Side-chain replacements in a minibinder against an ASCH domain-containing protein

The target was a bacterial ASCH domain-containing protein.

Target sequence: MKLPKLVKDFWEKFCLANPEVKKDEDYQVWNFGDSHKLADELYKLVLEGKKTATASLVWENEDDPTNAPILNGYSIVTDFDGNPKCVIKTTEIKIKPFNEVDELFAAKEGEGDLSLRYWKEAHLKYFTRKCQELGKQPSEMMLVVCEEFKLLYPKPK

Starting minibinder sequence: MSLAERATAVARAFLAERGYPSSRYPVAVLEQERQGGRPLYPILYDPDLLEPEVREELERHVRAFIEEALAQ

Predicted structure:
Amino acid sequence: MKLPKLVKDFWEKFCLANPEVKKDEDYQVWNFGDSHKLADELYKLVLEGKKTATASLVWENEDDPTNAPILNGYSIVTDFDGNPKCVIKTTEIKIKPFNEVDELFAAKEGEGDLSLRYWKEAHLKYFTRKCQELGKQPSEMMLVVCEEFKLLYPKPK
Amino acid sequence: MSLAERATAVARAFLAERGYPSSRYPVAVLEQERQGGRPLYPILYDPDLLEPEVREELERHVRAFIEEALAQ
């Protein structure tokens, strides 16, 4: 199975269902999280309509800007193995210190009980792993890219 | 320094000159590859922290710097 062909075919199916989108429009291809389990959990929250936001570190986007969010940009979200699962469109981008992420954003991430406390516990663990990979020291002031998006394909329920 | 790093410094200086120090008003410019085209340079910041005119001026200033640099 060739993943680039699967992704291209998925994009073409999306464009057939959404003819207002140009077939040659740029898009990004990426997965949530850093494991099979996390990637599966998070894209399913998007498909369920529970997740309309995601967060990453400025540091990881500086290290590899390939999938840094683009306002009004399209993304094909995949599982951890690269199989396409949905198309989203980025609607808002902000950066904030980690300790300034708020309850509204945390709820939009769709995780756990939707609380800021749950979000901070989960993301401190996740971002600590990213900091270790990047040779950075985690802190409450580390800069978080707060991205909001909407699900375009499959059509939301 | 890469163009993105230079543009980030330009953005930070622009904001600092207007009373928005980077310690309280973080900003970053990234370089992002595009299929079949030149890179994009997204400007990341919190727009809710800036007056609309300052946001507009920041965007315009940073884009002008990037375009001039790419033209050389």

All structures and changes in binding described here were predicted by computation, and none was measured.

The first variant changed binder loop residues Glu31 to Asp and Tyr45 to Gln, and was predicted to bind more weakly than the starting design. Neither design could be placed reliably on the target, so no contact explained the cost of a shorter acid and a missing ring.

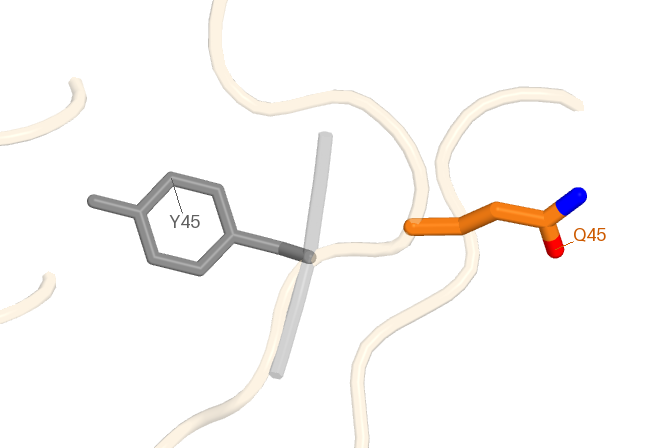
Tyr45 to Gln, with the old binder laid onto the new pose: the old side chain is gray, the new one orange, and target residues, blue in other close-ups, are too distant to appear. Throughout, dashed lines are the polar contacts of just the one model drawn; the text counts only contacts that most of the models share.

Changing binder Arg34 to Pro also weakened predicted binding relative to the start. Proline removed a positive charge and restricted the loop backbone, but the binding mode remained too uncertain to interpret.

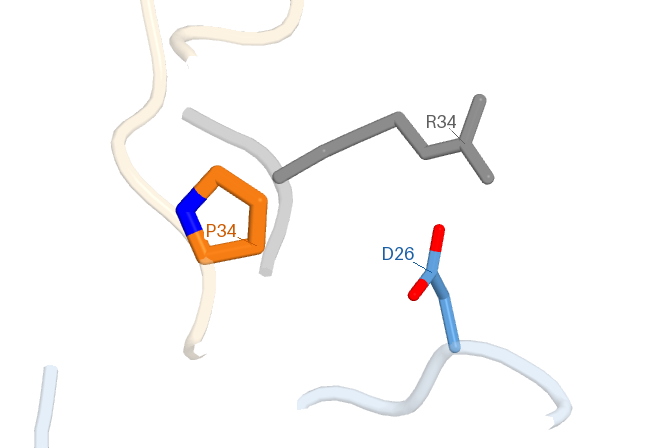
Arg34 to Pro, shown with target Asp26.

A variant pairing binder Pro26 to Arg with Glu31 to Tyr was predicted to bind more weakly. These loop replacements again gave no dependable picture of the interface, and the starting design remained the running best.

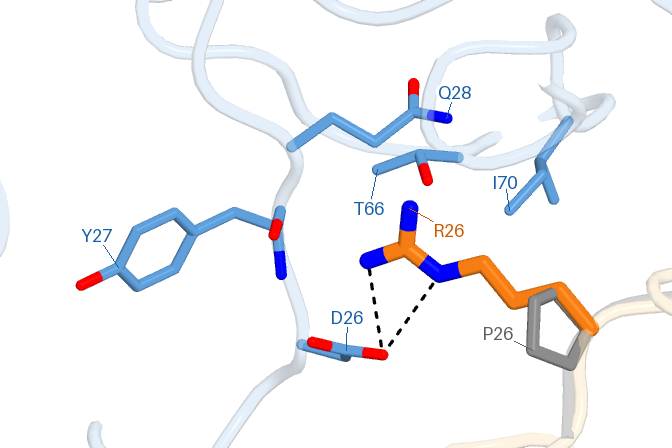
Pro26 to Arg, with the old binder laid onto the new pose, shown with target Asp26, Tyr27, Gln28, Thr66 and Ile70.

With Gln35 to Arg and Glu68 to Ala, the binder was predicted to bind far more tightly. It now had a well-defined position, in which loop residue Arg35 lay against target Tyr27, hydrogen-bonded to that residue's backbone, and used its own backbone to bond to target Asp26. Arginine plausibly suited this site by combining a long packing surface with hydrogen-bond donors at its tip. Ala68, in the binder's second helix, made no persistent contact with the target, although its contribution could not be separated. Both replacements were carried into the new running best.

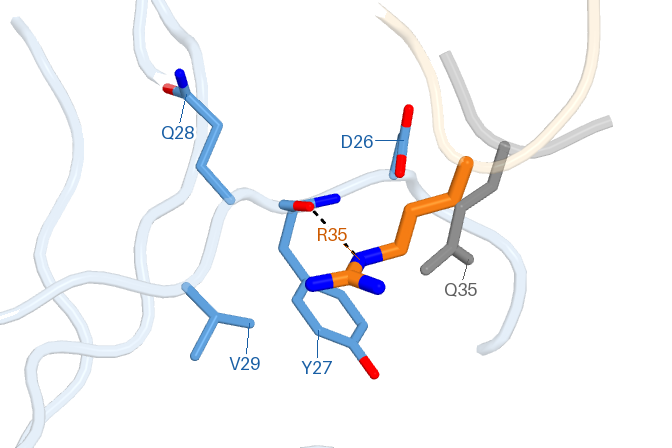
Gln35 to Arg, shown with target Asp26, Tyr27, Gln28 and Val29.

On that background, binder Glu31 to Asp made predicted binding much weaker. Glutamate had rested against target Pro65, which the shorter aspartate only grazed. Nearby, binder Glu33 lost its packing and backbone hydrogen bond with Pro65, and binder Leu30 left target Ala68. Binder Gln32 gained packing against Pro65 and hydrogen bonds to the backbones of Pro65 and Ala68, apparently without compensating. Removing one methylene group seemed enough to rearrange the loop, even with the charge preserved.

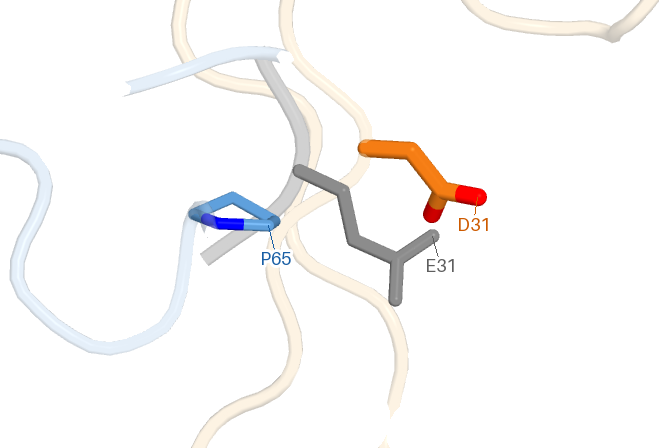
Glu31 to Asp, shown with target Pro65.

The variant carrying binder Leu30 to Arg was predicted to bind far more weakly than the running best. Leucine had nestled against target Asn61, Glu62 and Ala68, whereas the variant had no reliable placement. The nearby glutamate might have seemed a partner for arginine, but the site probably depended more on the fit of a compact nonpolar side chain.

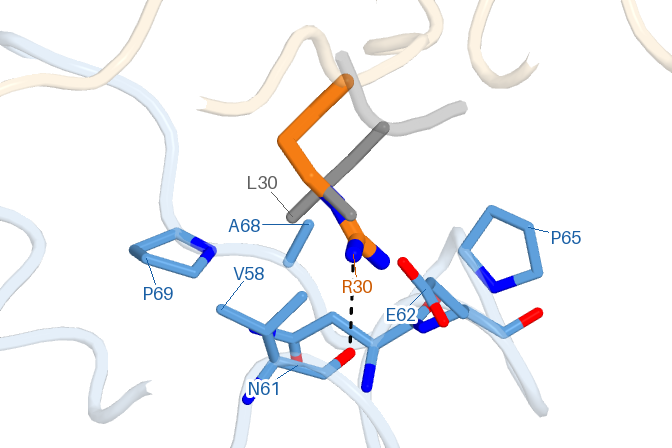
Leu30 to Arg, shown with target Val58, Asn61, Glu62, Pro65, Ala68 and Pro69.

Binder Arg34 to Pro, now tried on the running best, gave much weaker predicted binding. Arginine had packed against target Asp26 and formed a salt bridge with it, while proline scarcely reached it. The adjacent binder Glu33 also lost its backbone hydrogen bond to target Pro65 and its packing against Pro65 and Thr66. The rigid ring may therefore have disturbed the neighbouring backbone as well as removing a charge pair.

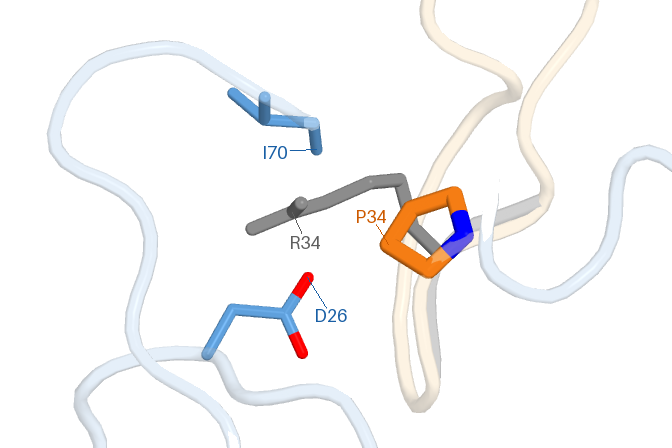
Arg34 to Pro, shown with target Asp26 and Ile70.

The next variant combined binder Gly36 to Ser with Tyr41 to Phe and was predicted to bind more tightly. Neither loop position made lasting contact with the target before or after, but binder Gln32 gained a hydrogen bond to the backbone of target Thr66. The benefit was presumably indirect: serine is less flexible than glycine, phenylalanine lacks the tyrosine hydroxyl, and either difference could have adjusted the loop. Both were kept in the running best.

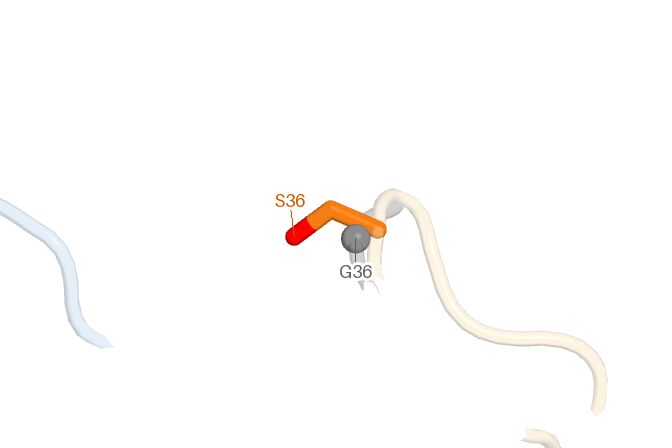
Gly36 to Ser, with no target residue near enough to be drawn.

Predicted binding fell sharply when binder Tyr45 was changed to Asp. This loop residue had formed a backbone-to-backbone hydrogen bond with Ile95 in a target strand, and the variant could no longer be positioned with confidence. That bond did not involve the ring, so aspartate may have altered the local conformation or brought charge into an unsuitable setting.

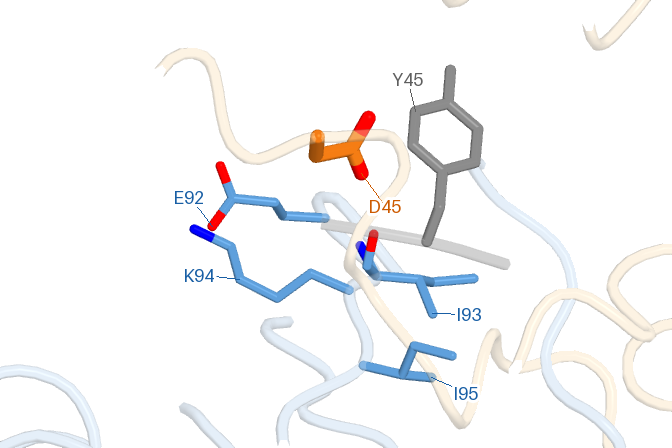
Tyr45 to Asp, laid onto the earlier design's pose, with target Glu92, Ile93, Lys94 and Ile95.

Together, binder Arg34 to Asp and Asp46 to Glu gave a variant predicted to bind far more weakly. In the running best, Arg34 had formed a salt bridge with target Asp26, and Asp46 with target Lys96. The variant's binding mode was uncertain. Charge reversal could have repelled Asp26, and the longer acid could have been misaligned with Lys96, but the effects were not isolated.

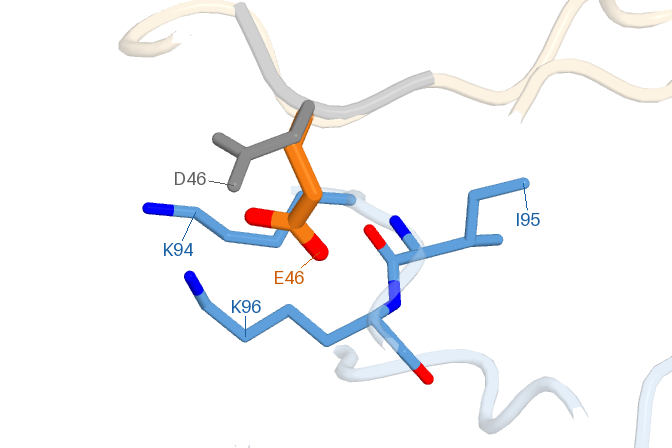
Asp46 to Glu, laid onto the earlier design's pose, with target Lys94, Ile95 and Lys96.

Changing binder Tyr45 to Phe and Asp46 to Ser likewise weakened predicted binding greatly. The original pair had supplied the backbone bond to target Ile95 and the salt bridge to Lys96, and no trustworthy arrangement took their place. Serine's lack of charge was a plausible cause, though the missing tyrosine hydroxyl might also have mattered.

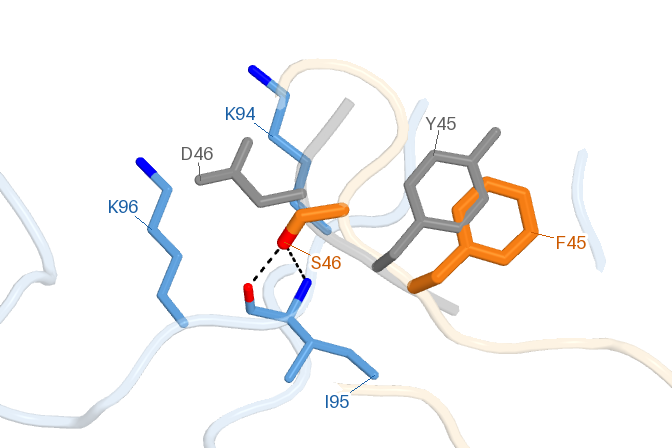
Asp46 to Ser and Tyr45 to Phe, shown with target Lys94, Ile95 and Lys96.

A binder with Val27 to Ala and Arg34 to Tyr was predicted to bind much more weakly. Valine had only brushed target Ile95, whereas arginine had paired with target Asp26 in a way that neutral tyrosine could not reproduce. With the variant's placement unresolved, neither loop replacement could be singled out.

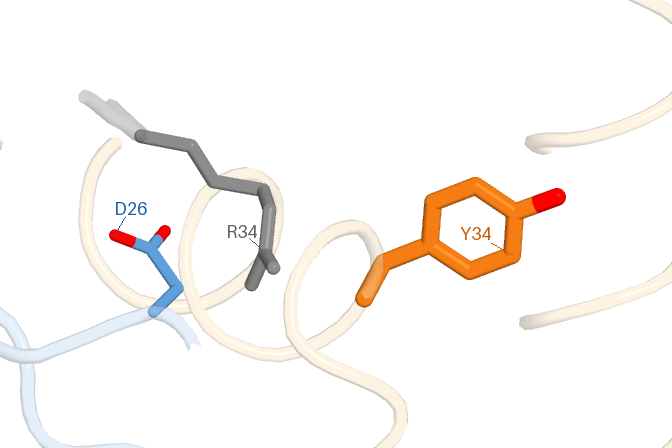
Arg34 to Tyr, laid onto the earlier design's pose, with target Asp26.

Binder Leu30 to Met, combined with Tyr45 to Ser, produced a large drop in predicted binding. Leucine had lain against target Asn61 and Ala68, and tyrosine had held the backbone link to target Ile95. The variant lacked a dependable binding mode, perhaps because a more flexible chain and a much smaller one unsettled separate parts of the interface at once.

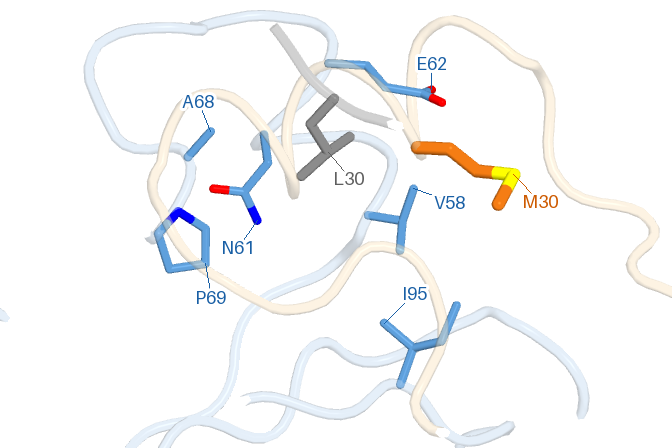
Leu30 to Met, laid onto the earlier design's pose, with target Val58, Asn61, Glu62, Ala68, Pro69 and Ile95.

The variant with binder Pro42 to Phe and Asp46 to Arg was predicted to bind far more weakly. Proline had packed against target Ile70, and aspartate had paired with target Lys96. The new contacts could not be established, but a bulky ring in place of a loop-shaping proline and a positive charge facing lysine were both plausible liabilities.

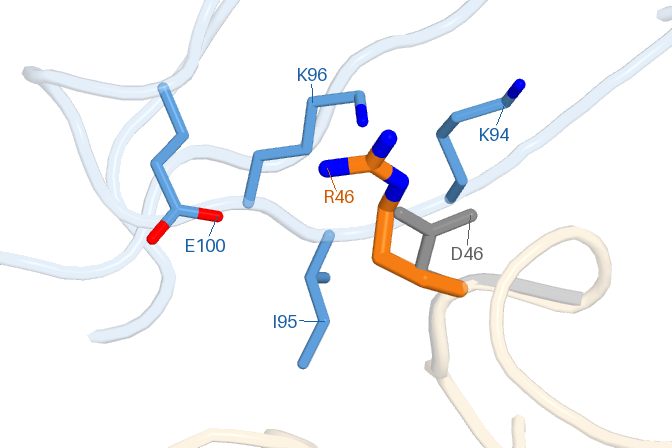
Asp46 to Arg, laid onto the earlier design's pose, with target Lys94, Ile95, Lys96 and Glu100.

Much weaker binding was also predicted for binder Val27 to Trp with Leu44 to Gln. Leucine had covered a hydrophobic patch formed by Ile93, Ile95 and Val145 on the target's strands, while valine had sat at the edge of Ile95. Polar glutamine probably matched that patch poorly, and tryptophan may have crowded it, although the variant gave no reliable structure to confirm either idea.

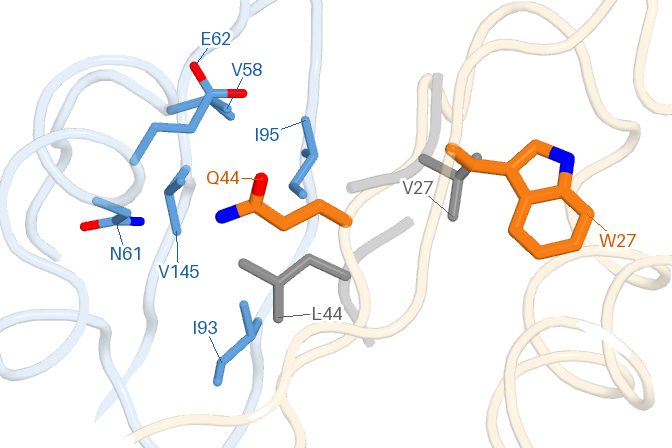
Leu44 to Gln and Val27 to Trp, shown with target Val58, Asn61, Glu62, Ile93, Ile95 and Val145.

When Glu31 was changed to Met and Tyr45 to Trp, the binder was predicted to bind far more weakly. Methionine kept the glancing contact with target Pro65 and Ala68, and tryptophan kept the backbone bond to target Ile95. Elsewhere, however, binder Glu33 lost its backbone bond and packing with Pro65, and binder Pro42 left target Ile70. These losses apparently outweighed new packing of binder Leu30 against target Glu62 and binder Pro47 against target Lys94, along with a hydrogen bond from binder Gln32 to the Ala68 backbone.

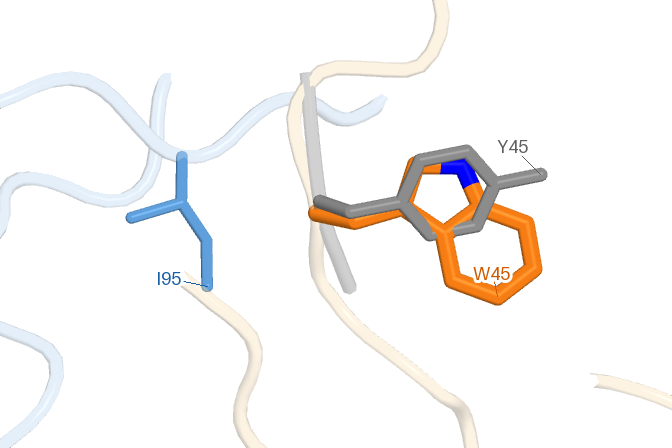
Tyr45 to Trp, shown with target Ile95.

Binder Pro26 to Met with Gln32 to Val weakened predicted binding substantially. Proline had contacted target Ile95 and Leu143, of which methionine retained only Leu143. Valine stayed against target Ile70 but gave up glutamine's packing with Ala68 and hydrogen bond to the Thr66 backbone, as might be expected of a short side chain without a donor. Binder Glu33 again lost its hold on target Pro65, and binder Arg35 lost a salt bridge to target Asp26, although binder Leu30 gained contact with target Glu62.

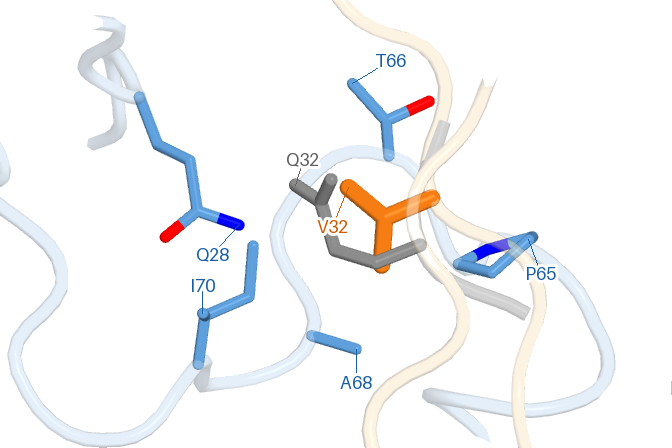
Gln32 to Val, shown with target Gln28, Pro65, Thr66, Ala68 and Ile70.

A variant carrying binder Val27 to Tyr and Arg35 to His was predicted to bind much more weakly. In the running best, arginine had hydrogen-bonded to the backbones of target Glu25 and Tyr27, packed against the latter and paired with target Asp26. Histidine, shorter and mostly neutral, was unlikely to do all this. The variant could not be placed securely, and the added bulk at binder position 27, near target Ile95, may have contributed.

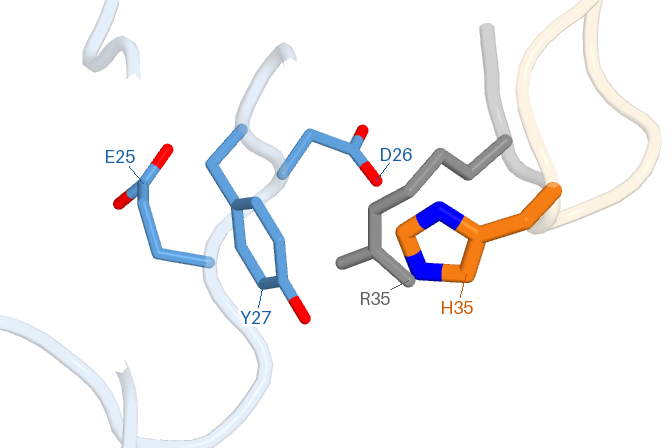
Arg35 to His, shown with target Glu25, Asp26 and Tyr27.

With Gln32 changed to Lys, the binder was predicted to bind more tightly. Lysine preserved the hydrogen bond to the target Thr66 backbone and the packing against Ala68 and Ile70, and added packing against target Gln28 and Thr66. Its long chain and terminal donor seemed to serve both purposes. Binder Leu30 also gained contact with target Glu62 and Pro69, and the backbone of binder Arg35 bonded to target Asp26. In exchange, binder Arg34 lost its salt bridge to Asp26, Arg35 its bond to the target Tyr27 backbone, and binder Leu44 its contact with target Ile93. The replacement was kept.

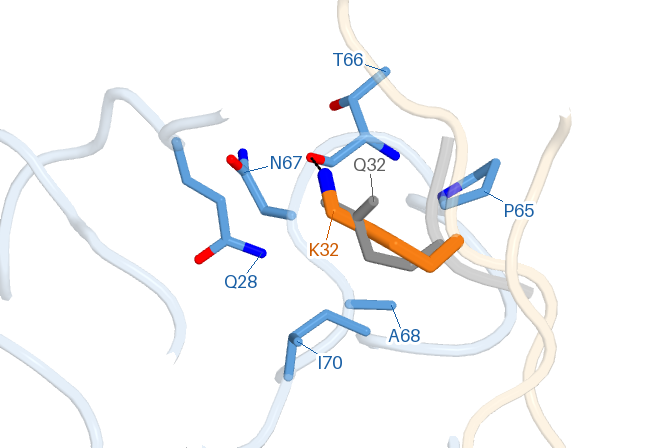
Gln32 to Lys, shown with target Gln28, Pro65, Thr66, Asn67, Ala68 and Ile70.

This variant was the overall best, combining Gln32 to Lys, Gln35 to Arg, Gly36 to Ser, Tyr41 to Phe and Glu68 to Ala. It had a confidently modelled interface and was predicted to bind far more tightly than the starting design.

Final minibinder sequence: MSLAERATAVARAFLAERGYPSSRYPVAVLEKERRSGRPLFPILYDPDLLEPEVREELERHVRAFIEAALAQ

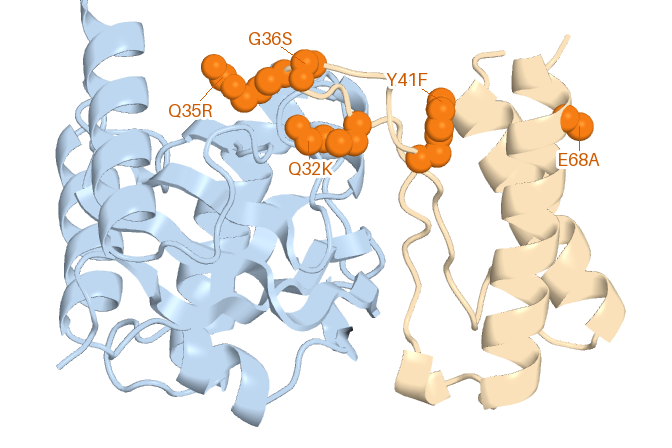
The final complex, with the target pale blue, the binder pale orange and the side chains that differ from the start as orange spheres.

The predictions favored a binder that engaged this target through a long loop. One stretch was best served by long, positively charged donors: Lys32 at target Thr66, and Arg34 and Arg35 around target Asp26 and Tyr27. Among these, only the lysine's gain was isolated. Nonpolar binder residues supplied much of the packing, with Pro26 and Leu44 on the target's Ile95, Leu143 and Val145 patch, Leu30 between target Asn61 and Ala68, and Leu40 and Pro42 against target Ile70. Binder acids Asp46 and Asp48 complemented target Lys96 and Lys94, respectively.

The predictions also favored preserving the backbone bonds from binder Glu33 to target Pro65 and from binder Tyr45 to target Ile95, since loss of the former repeatedly accompanied much weaker predicted binding. Single replacements in the binder argued against arginine at 30, a shortened acid at 31, proline at 34 and aspartate at 45. Paired replacements, less conclusively, argued against changing Val27, Arg35 or Asp46, making Leu44 polar, or exchanging Tyr45 even for another aromatic residue.